The target is an actinomycete protein containing the N-terminal domain of an NAD-dependent glycerol-3-phosphate dehydrogenase. Its binding site spans helices, strands and loops, and mixes hydrophobic side chains with polar and charged ones.

Target sequence: MSRRVAVYGAGSWGTAFSLVLADAGCEVTLWGRRPALTKAINETRSNPDYLPDVKLPANVTATSEPAEAARGADIVVLAVSAQNARTLMEAWHVLWEPRTVFVSLMKGIELGTGRVMSEVIAETTGAGSELMGILENGSGRNFVTVTNVSFSATCLAAEIPWSWGFCLC

Starting 87-residue minibinder: QNSGGKLSVEYKIKILKSILRNVKGFTEDQKEKAEEIADLVENGKYDEAEKLYEEFEPDIDKNEEAKESVGPGKNLAFLIRMIKEQQ

Computed backbone of the complex, before any changes:
Amino acid sequence: MSRRVAVYGAGSWGTAFSLVLADAGCEVTLWGRRPALTKAINETRSNPDYLPDVKLPANVTATSEPAEAARGADIVVLAVSAQNARTLMEAWHVLWEPRTVFVSLMKGIELGTGRVMSEVIAETTGAGSELMGILENGSGRNFVTVTNVSFSATCLAAEIPWSWGFCLC
Amino acid sequence: QNSGGKLSVEYKIKILKSILRNVKGFTEDQKEKAEEIADLVENGKYDEAEKLYEEFEPDIDKNEEAKESVGPGKNLAFLIRMIKEQQ
């Protein structure tokens, strides 16, 4: 049984990360805000705006509907702008299952509050650190390390509390 | 690509180069720095590429269009590290 992953953000990084996950055998739904872009991704198997030289495998499907991306997802990858993260996640958190594992590709702090992205995720979803993988701006303290090209090939030992989440493939 | 296969280092370098080439709004100087990073990765100089990207990141952040196009800065460094760790 393949794992289902929702990737929120169809920029360069969200698209590239979707490809890595799909190569590892995950079923990936890539959410992007623009329906024209997500339609183009599905029709051409390429992201014409951000990653045009690369073909996406059939196990990546794009949608402009956040609920469609959330359906059945065990892992949520967050690749949206840090300044929009709270607003989006406040709208989206009800779509995600209570034990969802979050992987953040977001950088920076929330300007109005000074919160780092791990705090925004915790405040909007209630998730503890054991359900998060976060790469924070200017910090080496919370990062995701991937070996062998895929999440599934690597479980980080006791140094990152969510290491169990990277044995999905 | 084949199901169940790993992406080759070569293909991951192709992904990296595609990202760098398609950043919207790069100046000519920024395009040149992006190519330098890509060249370092192609030559297996992953620590140097990561360092150069981290030094480049504040310059990208001053360019709002490029910042939006690239996304979070450490994500490109992270991709370089993923390529390195595959070796």

All structures and binding outcomes here are computer predictions, not measurements. Each mutant is made from, and compared with, the best binder so far, called the parent.

Initially, binder helix 1 lies against target L19, D23 and the D49–V54 loop. A second binder segment, from helix 4 through a loop into helix 5, meets target S12, W13, K107, L135 and N137.

Checked in silico, S18A with G73N looks like a downgrade. In the parent, S18 in helix 1 hydrogen-bonds to target D53, while loop residue G73 only grazes target K107. Alanine lacks the hydroxyl for that bond, and asparagine may restrict the loop. The mutant cannot be placed reliably, so neither explanation can be checked.

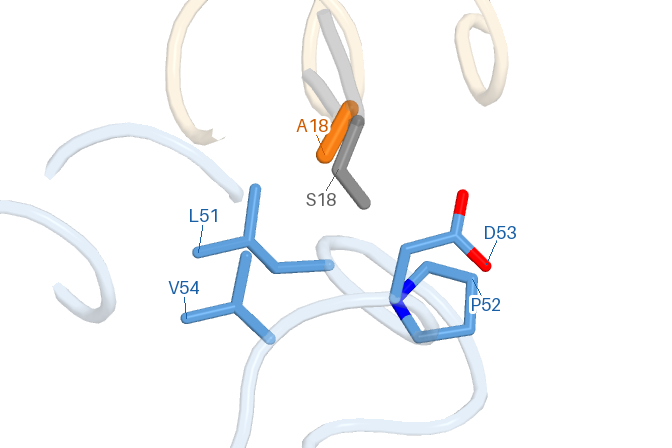
S18A near target L51, P52, D53 and V54, with the old side chain gray, the new one orange and target residues blue. Here and below, any dashes link polar atoms that lie close in one sampled model; the text follows the consensus of the predictions, so the two can differ.

If L7Y and N22D are made in helix 1, binding is likely to be poorer. The parent's L7 rests against target L19 and D23, and its N22 against target P52. Tyrosine adds bulk, and aspartate puts negative charge beside an acidic target loop. Either could be responsible, but the modelled complex is too uncertain to tell.

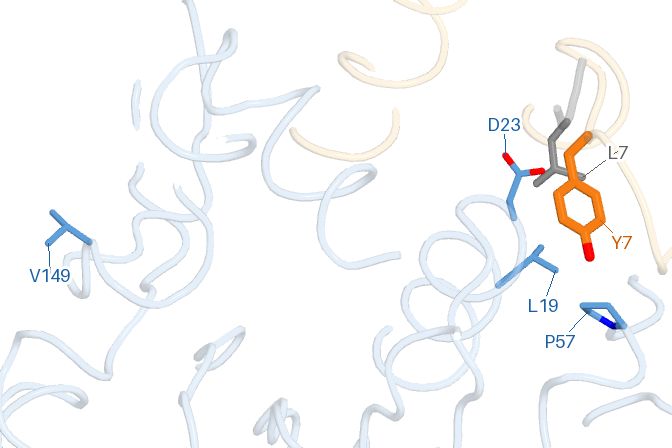
L7Y with target L19, D23, P57 and V149.

Our model suggests that K74Y enhances recognition of the target. This loop position trades a lysine against target N137 for a tyrosine against target W13, whose broad indole ring plausibly suits an aromatic partner. The binder repositions, its backbone at V70 and G73 now hydrogen-bonds to W13, and its K14 reaches target D53. This mutant becomes the parent.

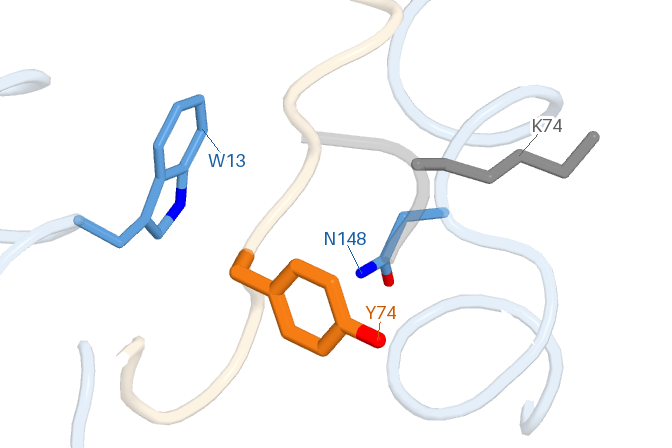
K74Y with target W13 and N148, the old binder superimposed on the new pose.

In silico, A77S with F78M in helix 5 looks like a wash. A77 has no lasting target contact, and serine merely brushes target N142. F78 lies against target W13, while methionine also reaches target F17 and P161 in a shifted pose. Binder S69 gains target Y50 as K14 leaves target D53, so gains and losses may cancel. The parent is retained.

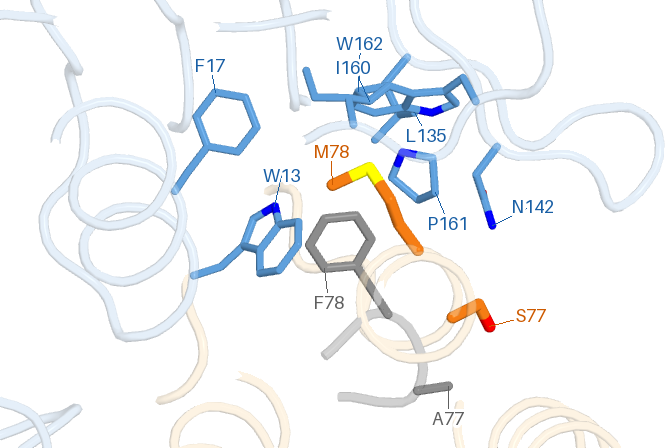
F78M and A77S with target W13, F17, L135, N142, I160, P161 and W162.

With S18D and N22S, binding is likely to be poorer. Aspartate replaces the hydrogen bond from S18 to target D53 with a nearby like charge, which probably repels it. N22 leans on target P52, whereas the shorter serine only skims target Y50 and P52. The binder moves, losing hydrogen bonds from K24 to target D49 and from V70 to target W13.

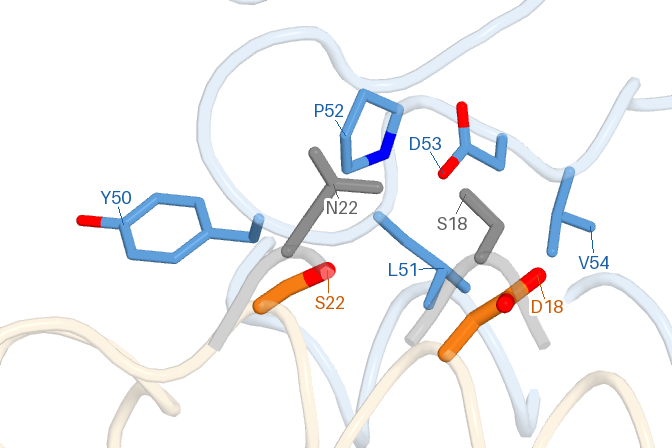
S18D and N22S near target Y50, L51, P52, D53 and V54.

The model suggests that K14E with F78M hinders recognition. K14 in helix 1 hydrogen-bonds to the backbone of target D53, but glutamate finds no stable partner. Residue 78 moves from target W13 to L135, F143 and P161, and the displaced binder loses its V70 bond to W13 and its M82 contact with target V20. Charge reversal near D53 is a plausible cause, although the paired mutation prevents a firm assignment.

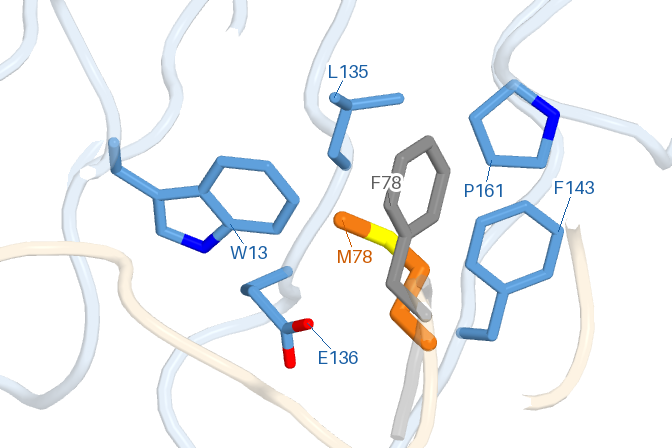
F78M with target W13, L135, E136, F143 and P161, the old binder superimposed on the new pose.

Tested computationally, A38I appears to make little difference. Neither side chain at this helix 2 position holds a target contact. The pose shifts and the K14 contact with target D53 and K24 bond to target D49 disappear, suggesting that both are dispensable. The mutation is not kept.

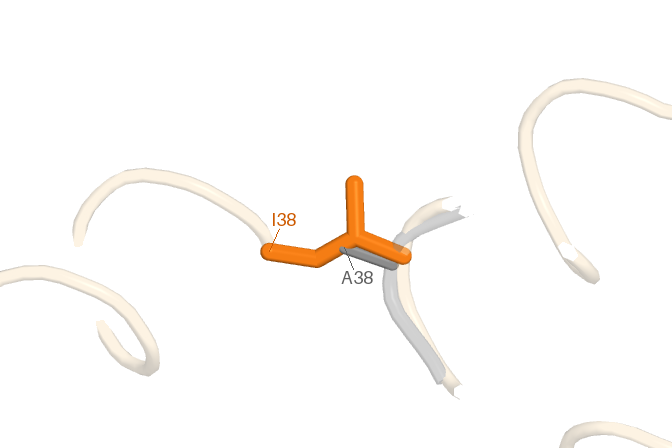
A38I, with the old binder superimposed on the new pose and no target residue close enough to draw.

If V70L and A77L are introduced, binding is expected to improve. Residue 70 in helix 4 keeps its backbone hydrogen bond to target W13 and adds one to target S12. L77 reaches target N137, which alanine did not, and binder R81 now lies along target R141 and bonds to its backbone. K14 loses target D53. Both ends of this segment appear better seated, though the leucines' contributions cannot be separated. Both are carried forward.

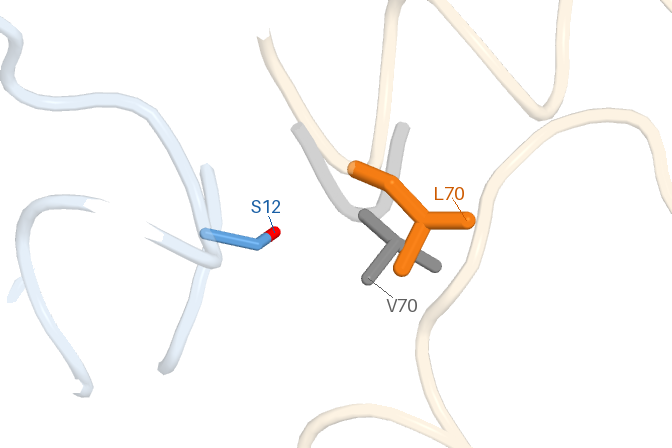
V70L beside target S12.

Our model suggests that F78M alone hinders recognition. In this parent, F78 nestles among target W13, F17, L135, N142 and A153, with a backbone hydrogen bond to N142. Methionine keeps W13 but otherwise turns to target F143 and W164. The binder shifts, pulling L77 from target N137 and R81 from target G140 and R141. Since F78M was tolerated alongside A77S in an earlier parent, its cost probably depends on how helix 5 is seated.

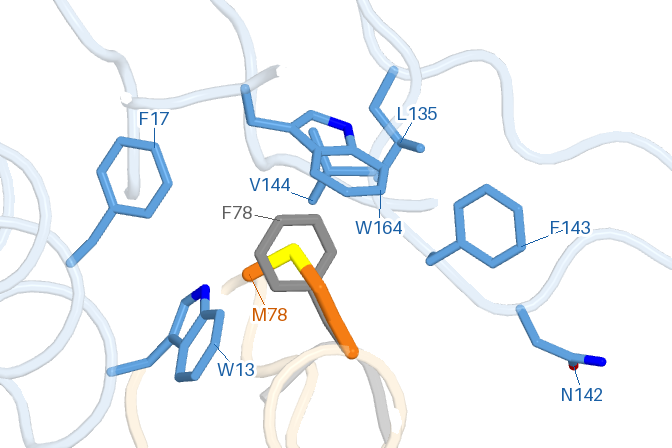
F78M with target W13, F17, L135, N142, F143, V144 and W164.

Checked in silico, I19V with S69H looks like an upgrade. The smaller valine preserves helix 1's hydrophobic contact with target L51. In helix 4, S69's backbone bond to target S12 gives way to histidine resting against target Y50. This ring contact may outweigh the loss of L70's bond to S12 and F78's contact with target A153, but neither mutation is tested alone. The pair enters the parent.

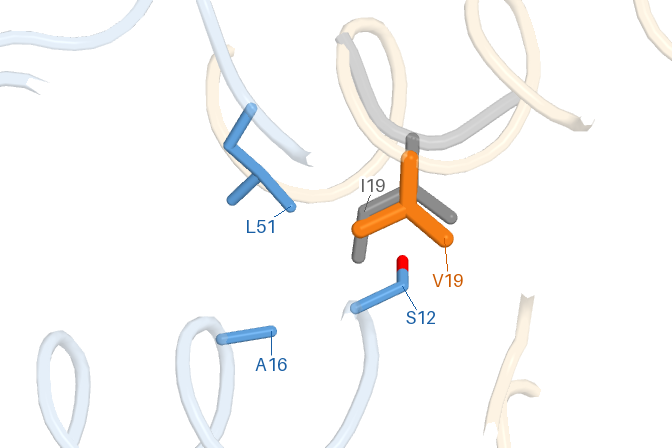
I19V with target S12, A16 and L51.

If N75Y and F78H are made, binding is likely to be far poorer. Loop residue N75 lies on target W13 and hydrogen-bonds to target N137. Tyrosine keeps W13 but bonds instead to target S12 and W162. The more polar histidine at 78 retains target I160 while losing L135 and N142. Helix 1 is also disturbed, as I15 leaves target A16 and V19 leaves target L51. The new contacts apparently cannot offset this rearrangement.

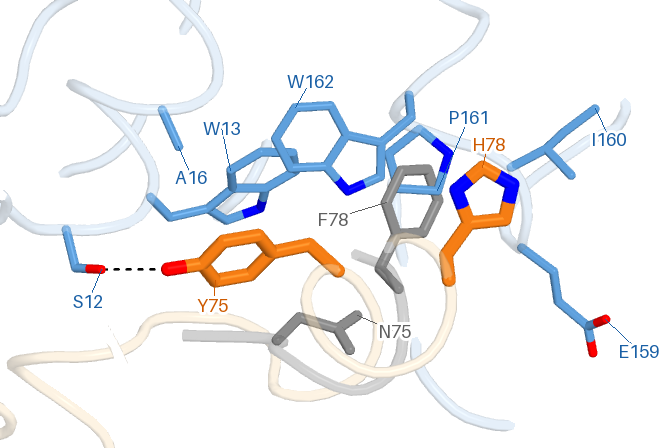
F78H and N75Y with target S12, W13, A16, E159, I160, P161 and W162.

The model suggests that S18A with N75H weakens recognition. Alanine gives up the hydrogen bond to target D53 and only grazes that loop. Histidine contacts target W13 and L135 but lacks asparagine's bond to target N137. Binder L77 also loses N137, and R81 its bond to target G138. Helix 4 gains bonds to target S12 and Y50, which seem insufficient to compensate.

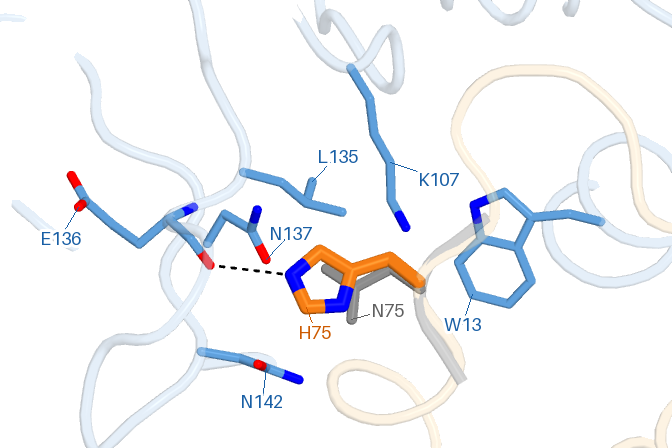
N75H with target W13, K107, L135, E136, N137 and N142.

In silico, R81Q looks roughly neutral. In helix 5, R81 hydrogen-bonds to the backbone of target G138 and R141 and lies along target G140–N142, whereas glutamine touches only G140. The contacts do not explain why so much can be lost at so little predicted cost. The parent keeps R81.

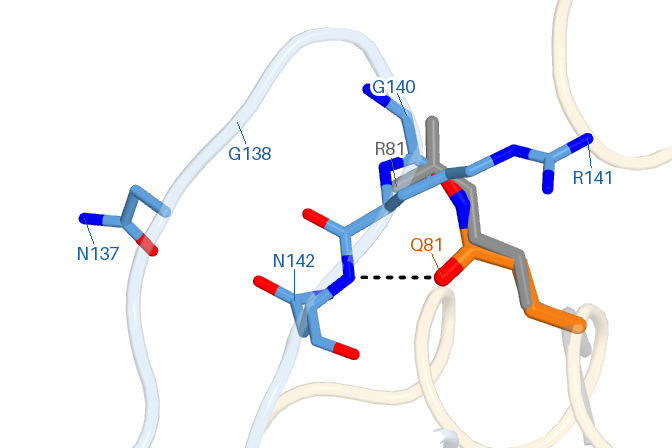
R81Q with target N137, G138, G140, R141 and N142.

With L77S and F78V, binding is likely to be comparable. Serine keeps only a glancing contact with target N137 and G138, and valine retains target L135 but not N142 or I160. Binder N75 and R81 lose their bonds to target N137 and G138, respectively. A small hydrophobic residue against L135 may suffice here, with no evident shift in pose. The parent is unchanged.

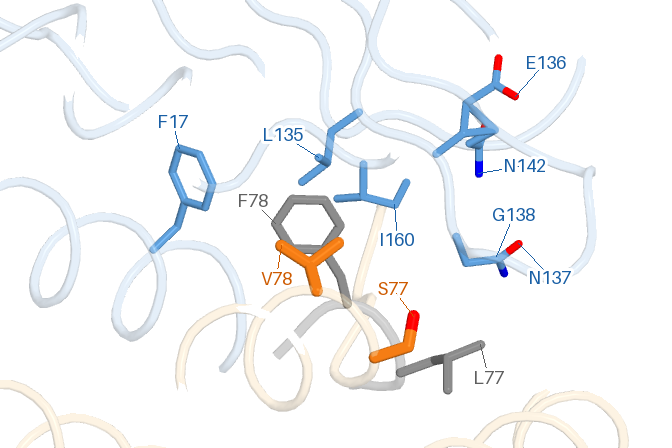
F78V and L77S with target F17, L135, E136, N137, G138, N142 and I160.

Our model suggests that L70N severely hinders recognition. L70 bonds through its backbone to target W13, while asparagine bonds to target S12 through both backbone and side chain. The binder moves, separating H69 from target Y50, P72 from target S81 and Y74 from target W13, despite a new salt bridge from D61 to target K107. Valine and leucine both support the W13 bond, so a nonpolar side chain may help hold this segment in register.

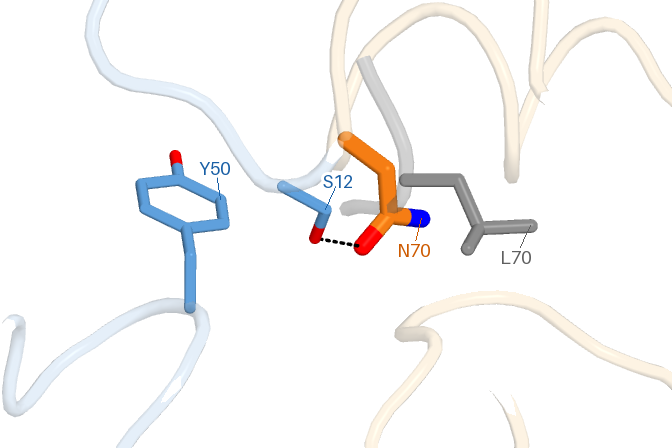
L70N with target S12 and Y50.

The best design carries I19V, S69H, V70L, K74Y and A77L. It is predicted to bind far better than the starting design, with a confidently modelled interface.

Final sequence: QNSGGKLSVEYKIKILKSVLRNVKGFTEDQKEKAEEIADLVENGKYDEAEKLYEEFEPDIDKNEEAKEHLGPGYNLLFLIRMIKEQQ

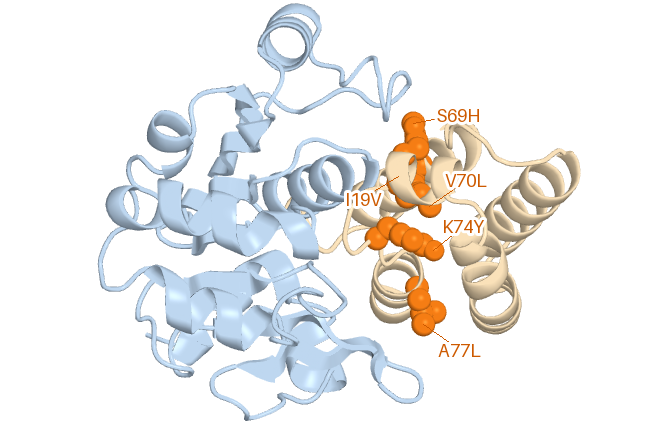
The final complex, with the target pale blue, the binder pale orange and side chains that differ from the start as orange spheres.

The predictions favor a binder that wraps target W13, using an aromatic residue at 74, contacts from N75 and L76, and backbone hydrogen bonds from 70 and 73. Position 70 is best kept nonpolar, and histidine at 69 suits target Y50. In helix 1, hydrophobic I15 and V19 cover target A16, L19 and L51, K12 pairs with target D23, and neutral, polar S18 and N22 bond to target D53. Position 78 favors a hydrophobic side chain against target L135, with phenylalanine the safest choice, while 77 and 81 are more tolerant.

The clearest things to avoid are asparagine at 70 and methionine at 78 once helix 5 is seated. Paired mutations also argue against acidic residues near target D53, loss of the S18 hydroxyl and rings in place of N75.